The site on PTS glucose transporter subunit IIA poses a problem of mixed chemistry: methionine, phenylalanine, leucine and valine side chains lie among histidines, a glutamine and several charged residues. A binder must cover nonpolar surface while accommodating the polar groups beside it.

Target sequence: MNAALAGAATGTRTERSTDSPAAQPQDHGPLEVRAPIPGTVIPLSQVEDKTFASETVGRGLAIRPEQGVLEAVAPVSGRIMQLFPHAFAIMTDDRIGVLVHLGIDTVELNGQGFTVHAAKGDHVVQGQPIVTYDVPAVAAAGRPTTVPVVVMDSRRMEITMASEPAENESVTTMRPLFSVEKPTPRG

Starting design, an 89-residue minibinder: MSEEGLSEEELEERVMELKEEIAELNLEISELIRRLPEGYDEGYIKAMEGYTKQALLRTDPAVAIAILRYMVEAFKRVKREAEEKLAKQ

Structure prediction before any mutation:
């Protein structure tokens, strides 16, 4: 329940950037991917889907979510490339695609257990609510509730990733999960 | 289930459309790199094709669409880079 805020997060008319090259500062450091939901961190190898577990979609971590109705938030800032009730992908300004998948085999639930708060094409800020995830409803439907958080195509690319939380550590929403840095161009 | 109202059949049609777009981009890229001087790394492009094919094995249509949209953007970038290299020569 969040009766405290009323739409104050919009209408940003940033003052002039007419001749500003200062619009690039977020590129100098690694991209930080933050936990979209609270839960227990597990390696992808423990995910109940072979394509995620083998890292074929990409490298990353997974979260076994807490019980309850949770808000899944944007793990990175960027543009929503695709959004379904049970999964969403965000493209960062540095062209890194991050996929969050809510539960396993949950496409078969036809949106039950999920409420969408954003749309494909939206620019979102890290931490912005994207989908409400009713974890008990998905579990009652007999589906694993595990949430992979992966960087698409990251096994093929020479991407450096560093994980923050330890395996089996509890994390809260927005806790840093891992950082991503693209390799320096080969010269 | 739906992408805000799409049936499973419509989602699968969307997947096929995106695969066709990638195939056309690959043909265009192949033509561009044949005109570049030696040294263009075709292995990078083959690896992108490999990822696309492997990542779609046994994925649900929603995940497949997300992967394919990401890869369409990646192939478009490769095409633009090849065009820029060709223009510099």
């Amino acid at each position: 329940m969040n009766a405290a805020l009323a739409g104050a997060a919009t209408g940003t008319r940033t003052e002039r950037s007419t001749d500003s090259p200062a619009a690039q500062p977020q590129d100098h450091g690694p991209l930080e991917v933050r936990a979209p939901i609270p839960g227990t961190v597990i390696p992808l190898s423990q995910v109940e889907d072979k394509t995620f577990a083998s890292e074929t979609v990409g490298r990353g971590l997974a979260i076994r979510p807490e019980q309850g109705v949770l808000e899944a938030v944007a793990p990175v800032s960027g543009r929503i490339m695709q959004l379904f009730p049970h999964a969403f992908a965000i493209m960062t300004d540095d062209r890194i695609g991050v996929l969050v998948h809510l539960g396993i085999d949950t496409v078969e639930l036809n949106g039950q257990g999920f409420t969408v708060h954003a749309a494909k094409g939206d620019h979102v800020v890290q931490g912005q609510p994207i989908v409400t995830y009713d974890v008990p409803a998905v579990a009652a439907a007999g589906r694993p509730t595990t949430v992979p958080v992966v960087v698409m195509d990251s096994r093929r690319m020479e991407i450096t990733m560093a994980s923050e939380p330890a395996e089996n550590e509890s994390v809260t929403t927005m806790r840093p999960l891992f950082s991503v840095e693209k390799p320096t161009p080969r010269g | 289930m739906s992408e805000e109202g799409l049936s499973e059949e419509e989602l699968e049609e969307r997947v096929m459309e995106l695969k066709e777009e990638i195939a056309e981009l690959n043909l265009e890229i192949s033509e561009l790199i044949r005109r570049l001087p030696e040294g263009y790394d075709e292995g990078y492009i083959k690896a992108m094709e490999g990822y696309t094919k492997q990542a779609l094995l046994r994925t649900d249509p929603a995940v497949a669409i997300a992967i394919l949209r990401y890869m369409v953007e990646a192939f478009k970038r490769v095409k633009r880079e090849a065009e820029e290299k060709l223009a510099k020569q």

All structures and binding effects described here are computed, and none is measured. Every replacement is made in the binder, on the best design so far, called the current lead.

The first design carries p.Gln54Glu in helix 2, where the glutamine only grazes target Thr56. The takeaway is that predicted binding holds steady, and the starting design remains the current lead. Glu54 rests against Thr56 and binder Tyr51 gains target Met152, while binder Ala47 loses target Arg156. These small changes may offset one another.

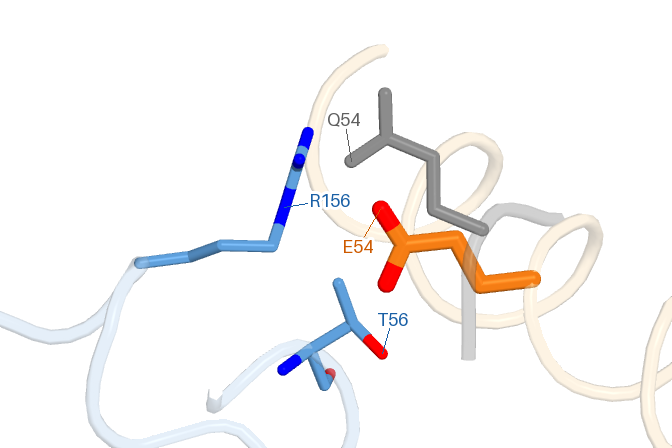
The replacements p.Tyr51Glu and p.Tyr70Trp alter helices 2 and 3. Tyr51 hydrogen-bonds to the backbone of target Val57 and Asp153, and Tyr70 covers target Met81, Met91, Gly97, Met152 and Asp153. This form is predicted to perform far worse than the current lead. No reliable bound arrangement emerges. Losing the Tyr51 hydrogen bonds is a plausible cause, but the two effects cannot be separated. Each close-up shows one of several predicted models, with close polar atoms joined by dashes; the text goes by what most predictions agree on, which may be fewer bonds.



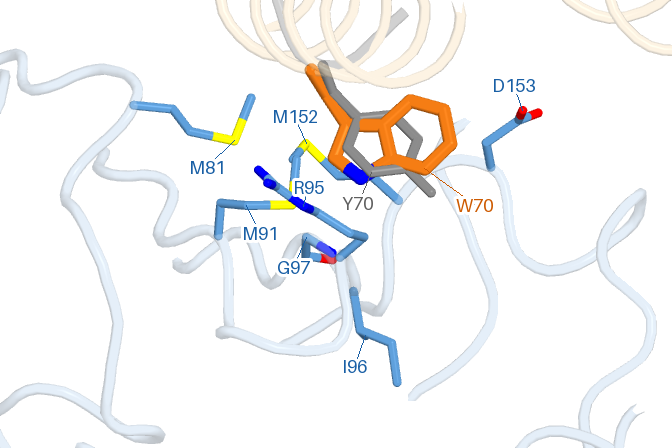
Next, p.Met48Trp changes a helix 2 residue that skims target Arg156, and p.Ala62Leu a helix 3 residue lying against target Phe84. On evaluation, this binder is expected to bind far more weakly. It cannot be placed with confidence, and either larger side chain might crowd the interface.



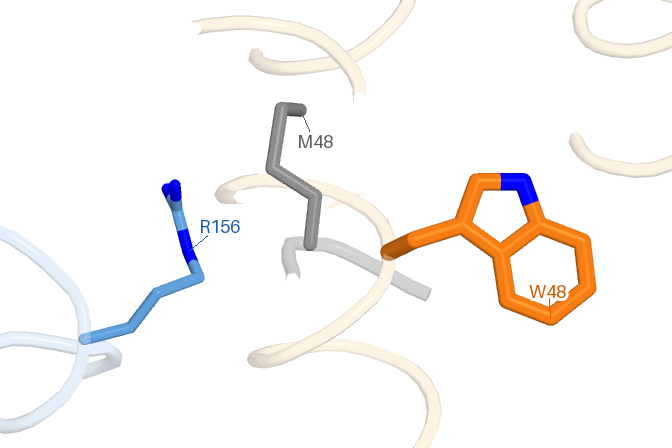
The replacement p.Asp60Tyr falls in the loop between helices 2 and 3, where the aspartate hydrogen-bonds to target His101 and touches target Val107. Following this change, the binder is predicted to bind far less tightly. Its placement is uncertain, but a bulky neutral ring is probably a poor substitute for a carboxylate beside histidine.



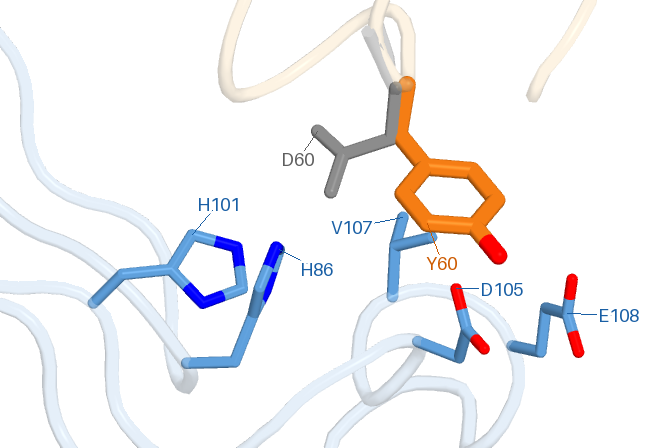
In helix 3, p.Ala66Ile replaces an alanine that scarcely reaches target Gln82, Ala89, Leu99 and Met152. The takeaway is that predicted binding improves greatly, and this design becomes the current lead. Ile66 packs against target Gln82, Phe84, Leu99 and Met152. Its branched hydrocarbon likely fills a largely nonpolar space that a methyl group leaves open.



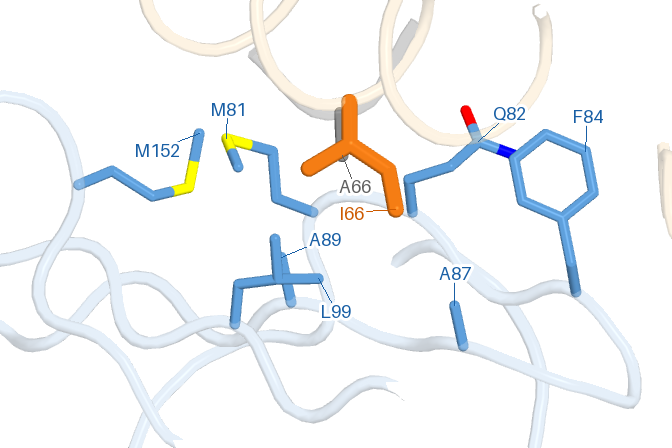
With Ile66 carried forward, p.Tyr44Glu in helix 2 accompanies p.Ile67Thr in helix 3. The original residues contact target Arg186 and Met152, respectively. Against the target, this form is modelled as performing far worse than the current lead. No dependable complex is obtained. Both replacements trade nonpolar surface for polarity, and either could be responsible.



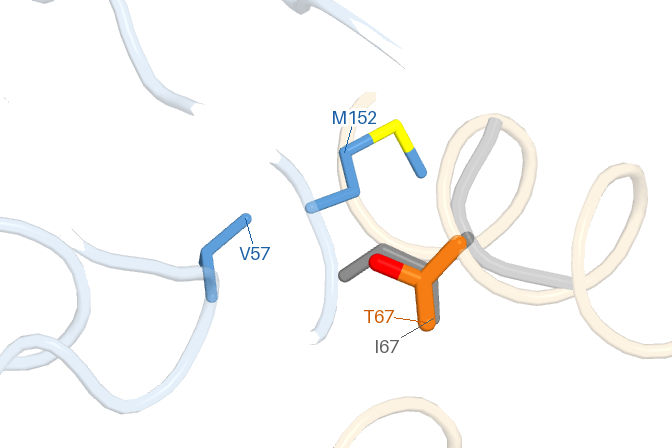
Another design combines p.Asp60Thr, at the loop contact with target Val107, and p.Ile66Ser, at the contact with target Gln82, Phe84, Leu99 and Met152. Its computed binding is far weaker. The binder sits differently, and neither new residue keeps a consistent contact. Loss of the isoleucine's packing probably contributes, as may loss of the carboxylate.



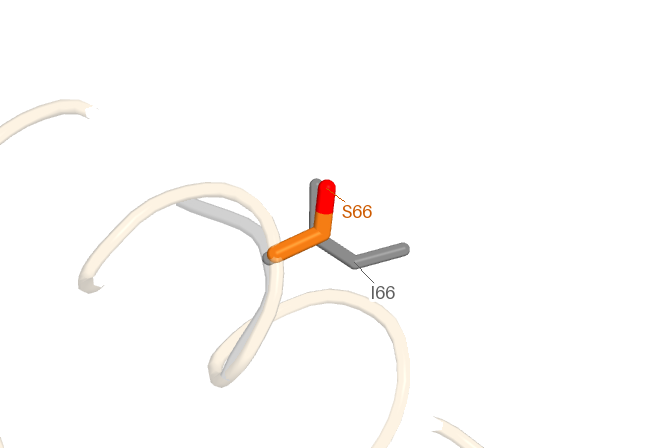
The replacement p.Val63Ser alters a helix 3 residue that lightly touches target His101 in the current lead. After this change, the binder is expected to bind far less tightly. It adopts a different orientation, with no stable target partner for Ser63. The valine's slight contact does not explain so large an effect, although it may help position the neighbouring loop.



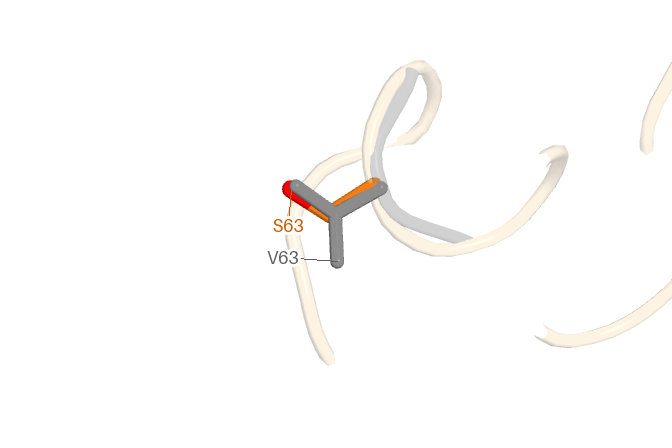
The replacement p.Asp60Tyr now appears on the Ile66 background, where the aspartate lies against target Val107. The upshot is that predicted binding deteriorates sharply. Again the binder has no trustworthy placement, suggesting that the added packing at position 66 cannot compensate for a tyrosine here.



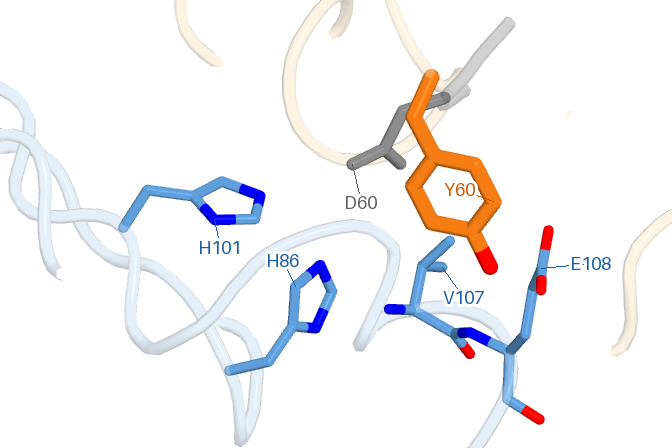
At the end of helix 2, p.Arg58Lys replaces an arginine that brushes target Thr51. The lysine form is predicted to perform on a par with the current lead, which is retained. Lys58 makes the same marginal contact, so the arginine's guanidinium group appears dispensable.



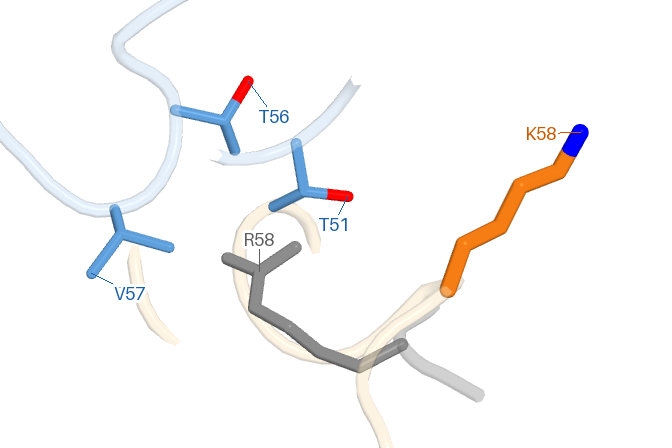

The next design pairs p.Asp60Glu with p.Tyr70Phe. Asp60 touches target Val107, and Tyr70 covers the target's methionine-rich patch and Asp153. On evaluation, this binder is predicted to bind more strongly, and it becomes the current lead with both replacements. Glu60 keeps Val107 and hydrogen-bonds to target His86 and His101, while Phe70 keeps target Met81, Met91, Gly97 and Met152 but leaves Asp153. The extra methylene may bring the carboxylate within reach of both histidines, and a ring without a hydroxyl may suit the nonpolar patch, though neither effect is isolated. Elsewhere, binder Leu6 and Arg14 gain target Asn110, binder Leu18 takes over from Leu11 on target Phe84, and binder Glu3 and Glu4 lose contacts.



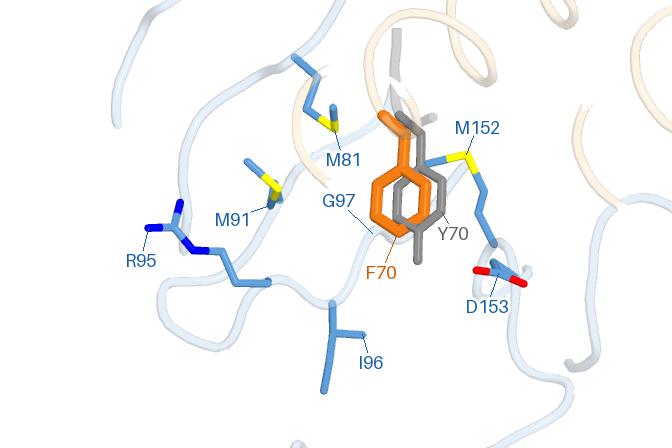

The replacements p.Leu18Lys and p.Phe70Trp change the helix 1 contact with target Phe84 and the ring on the target's methionines. With these changes, the binder is expected to bind less tightly. Lys18 has no lasting contact, and Trp70 loses target Met81 while reaching target Arg95 and Ile96. The contacts with target Asn110 also disappear. A charge at a nonpolar contact, an oversized ring, or both may account for the decline.



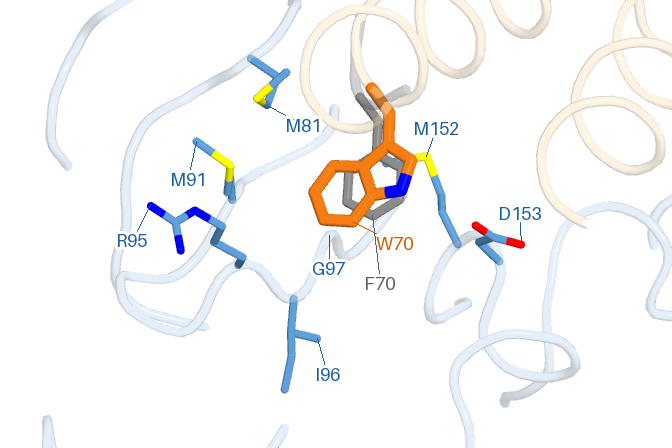

Neither residue changed by p.Tyr40Phe, in a loop, and p.Ala74Lys, in helix 3, consistently touches the target. The takeaway is that modelled binding deteriorates. Lys74 forms a salt bridge with target Asp153, and Phe40 stays unengaged. The binder shifts, however, losing target Asn110 and bringing its Arg14 near the like-charged target Lys120. The rearrangement may cost more than the salt bridge returns.



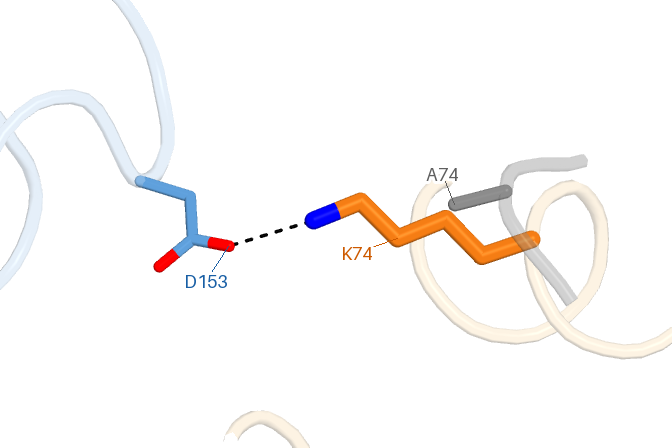
The replacement p.Arg58Gly removes the side chain of a residue that now rests on target Thr51 and makes a backbone hydrogen bond to it. The glycine form is predicted to perform about as well as the current lead and is not adopted. Gly58 only grazes Thr51, but binder Thr59 picks up that contact and binder Phe70 gains target Asp153, perhaps compensating.



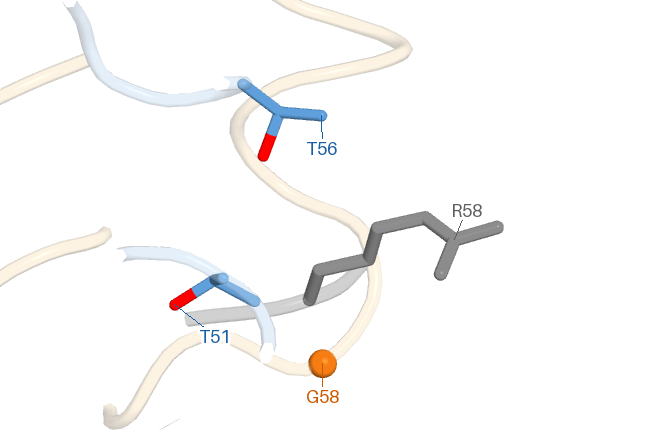
In the adjoining loop, p.Thr59Asn replaces a residue in faint contact with target Thr51 and Val57. This binder is computed to bind far more weakly than the current lead. No confident complex results, and the contacts offer little explanation. The threonine may shape the loop that presents binder Glu60.



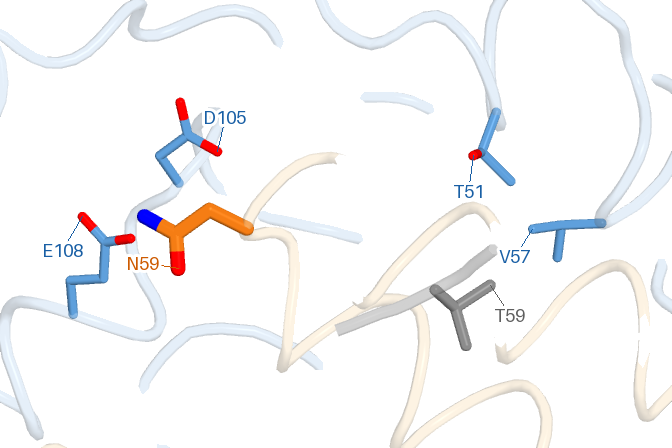
In helix 3, p.Arg77Ala removes a positive charge close to target Arg95. Following this replacement, the binder is predicted to bind less tightly. Ala77 packs against Arg95 and further contacts appear elsewhere, so the contacts do not explain the decline. Relieving an apparent repulsion need not help.



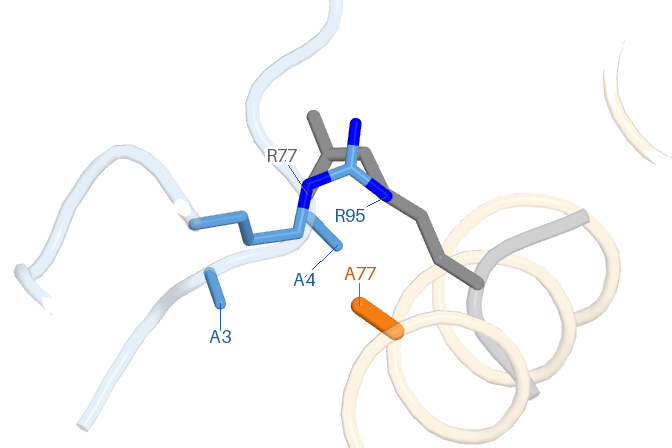
The pair p.Ala62Gly and p.Phe70Trp alters the helix 3 contacts with target Phe84 and the target's methionines. The upshot is that predicted binding deteriorates greatly. Gly62 hardly reaches Phe84, whereas Trp70 keeps the phenylalanine's partners and adds target Arg95 and Ile96. Glycine may weaken both packing and helix stability, but the tryptophan could also contribute.



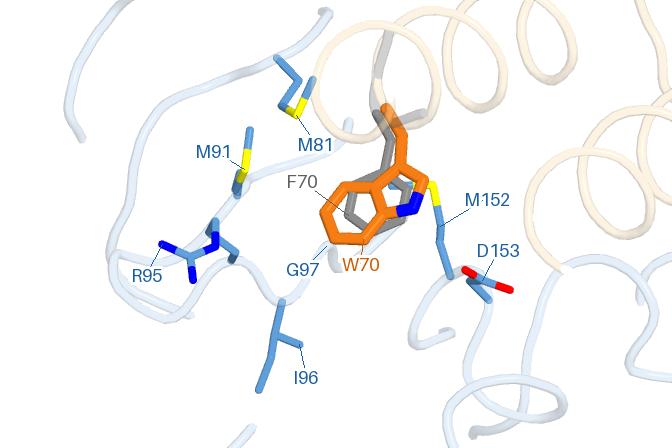
The best design overall carries p.Asp60Glu, p.Ala66Ile and p.Tyr70Phe. It is predicted to bind far better than the starting design, with a confidently modelled interface.

Final sequence: MSEEGLSEEELEERVMELKEEIAELNLEISELIRRLPEGYDEGYIKAMEGYTKQALLRTEPAVAIIILRFMVEAFKRVKREAEEKLAKQ

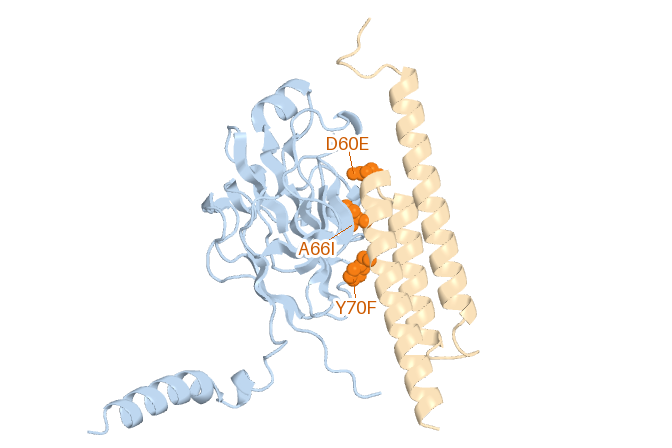

The predictions favor an interface built around binder helix 3 and the loop before it. The clearest preference is for a branched nonpolar side chain at position 66, against target Phe84, Leu99 and Met152. Glutamate at 60, facing target His86 and His101, and phenylalanine at 70, on target Met81, Met91 and Met152, are favored as a pair. Binder Tyr51 adds hydrogen bonds to the target backbone, while Leu18, Ala62 and Ile67 supply nonpolar contacts, although each is tested only alongside another replacement.

The predictions also favor keeping binder Thr59, Val63 and Arg77, despite their unpromising contacts, whereas positions 54 and 58 tolerate the replacements tried. They disfavor tyrosine at 60, asparagine at 59 and serine at 63. On the less direct evidence of paired replacements, they also disfavor small polar residues at 66 and 67, tryptophan at 70 and lysine at 74.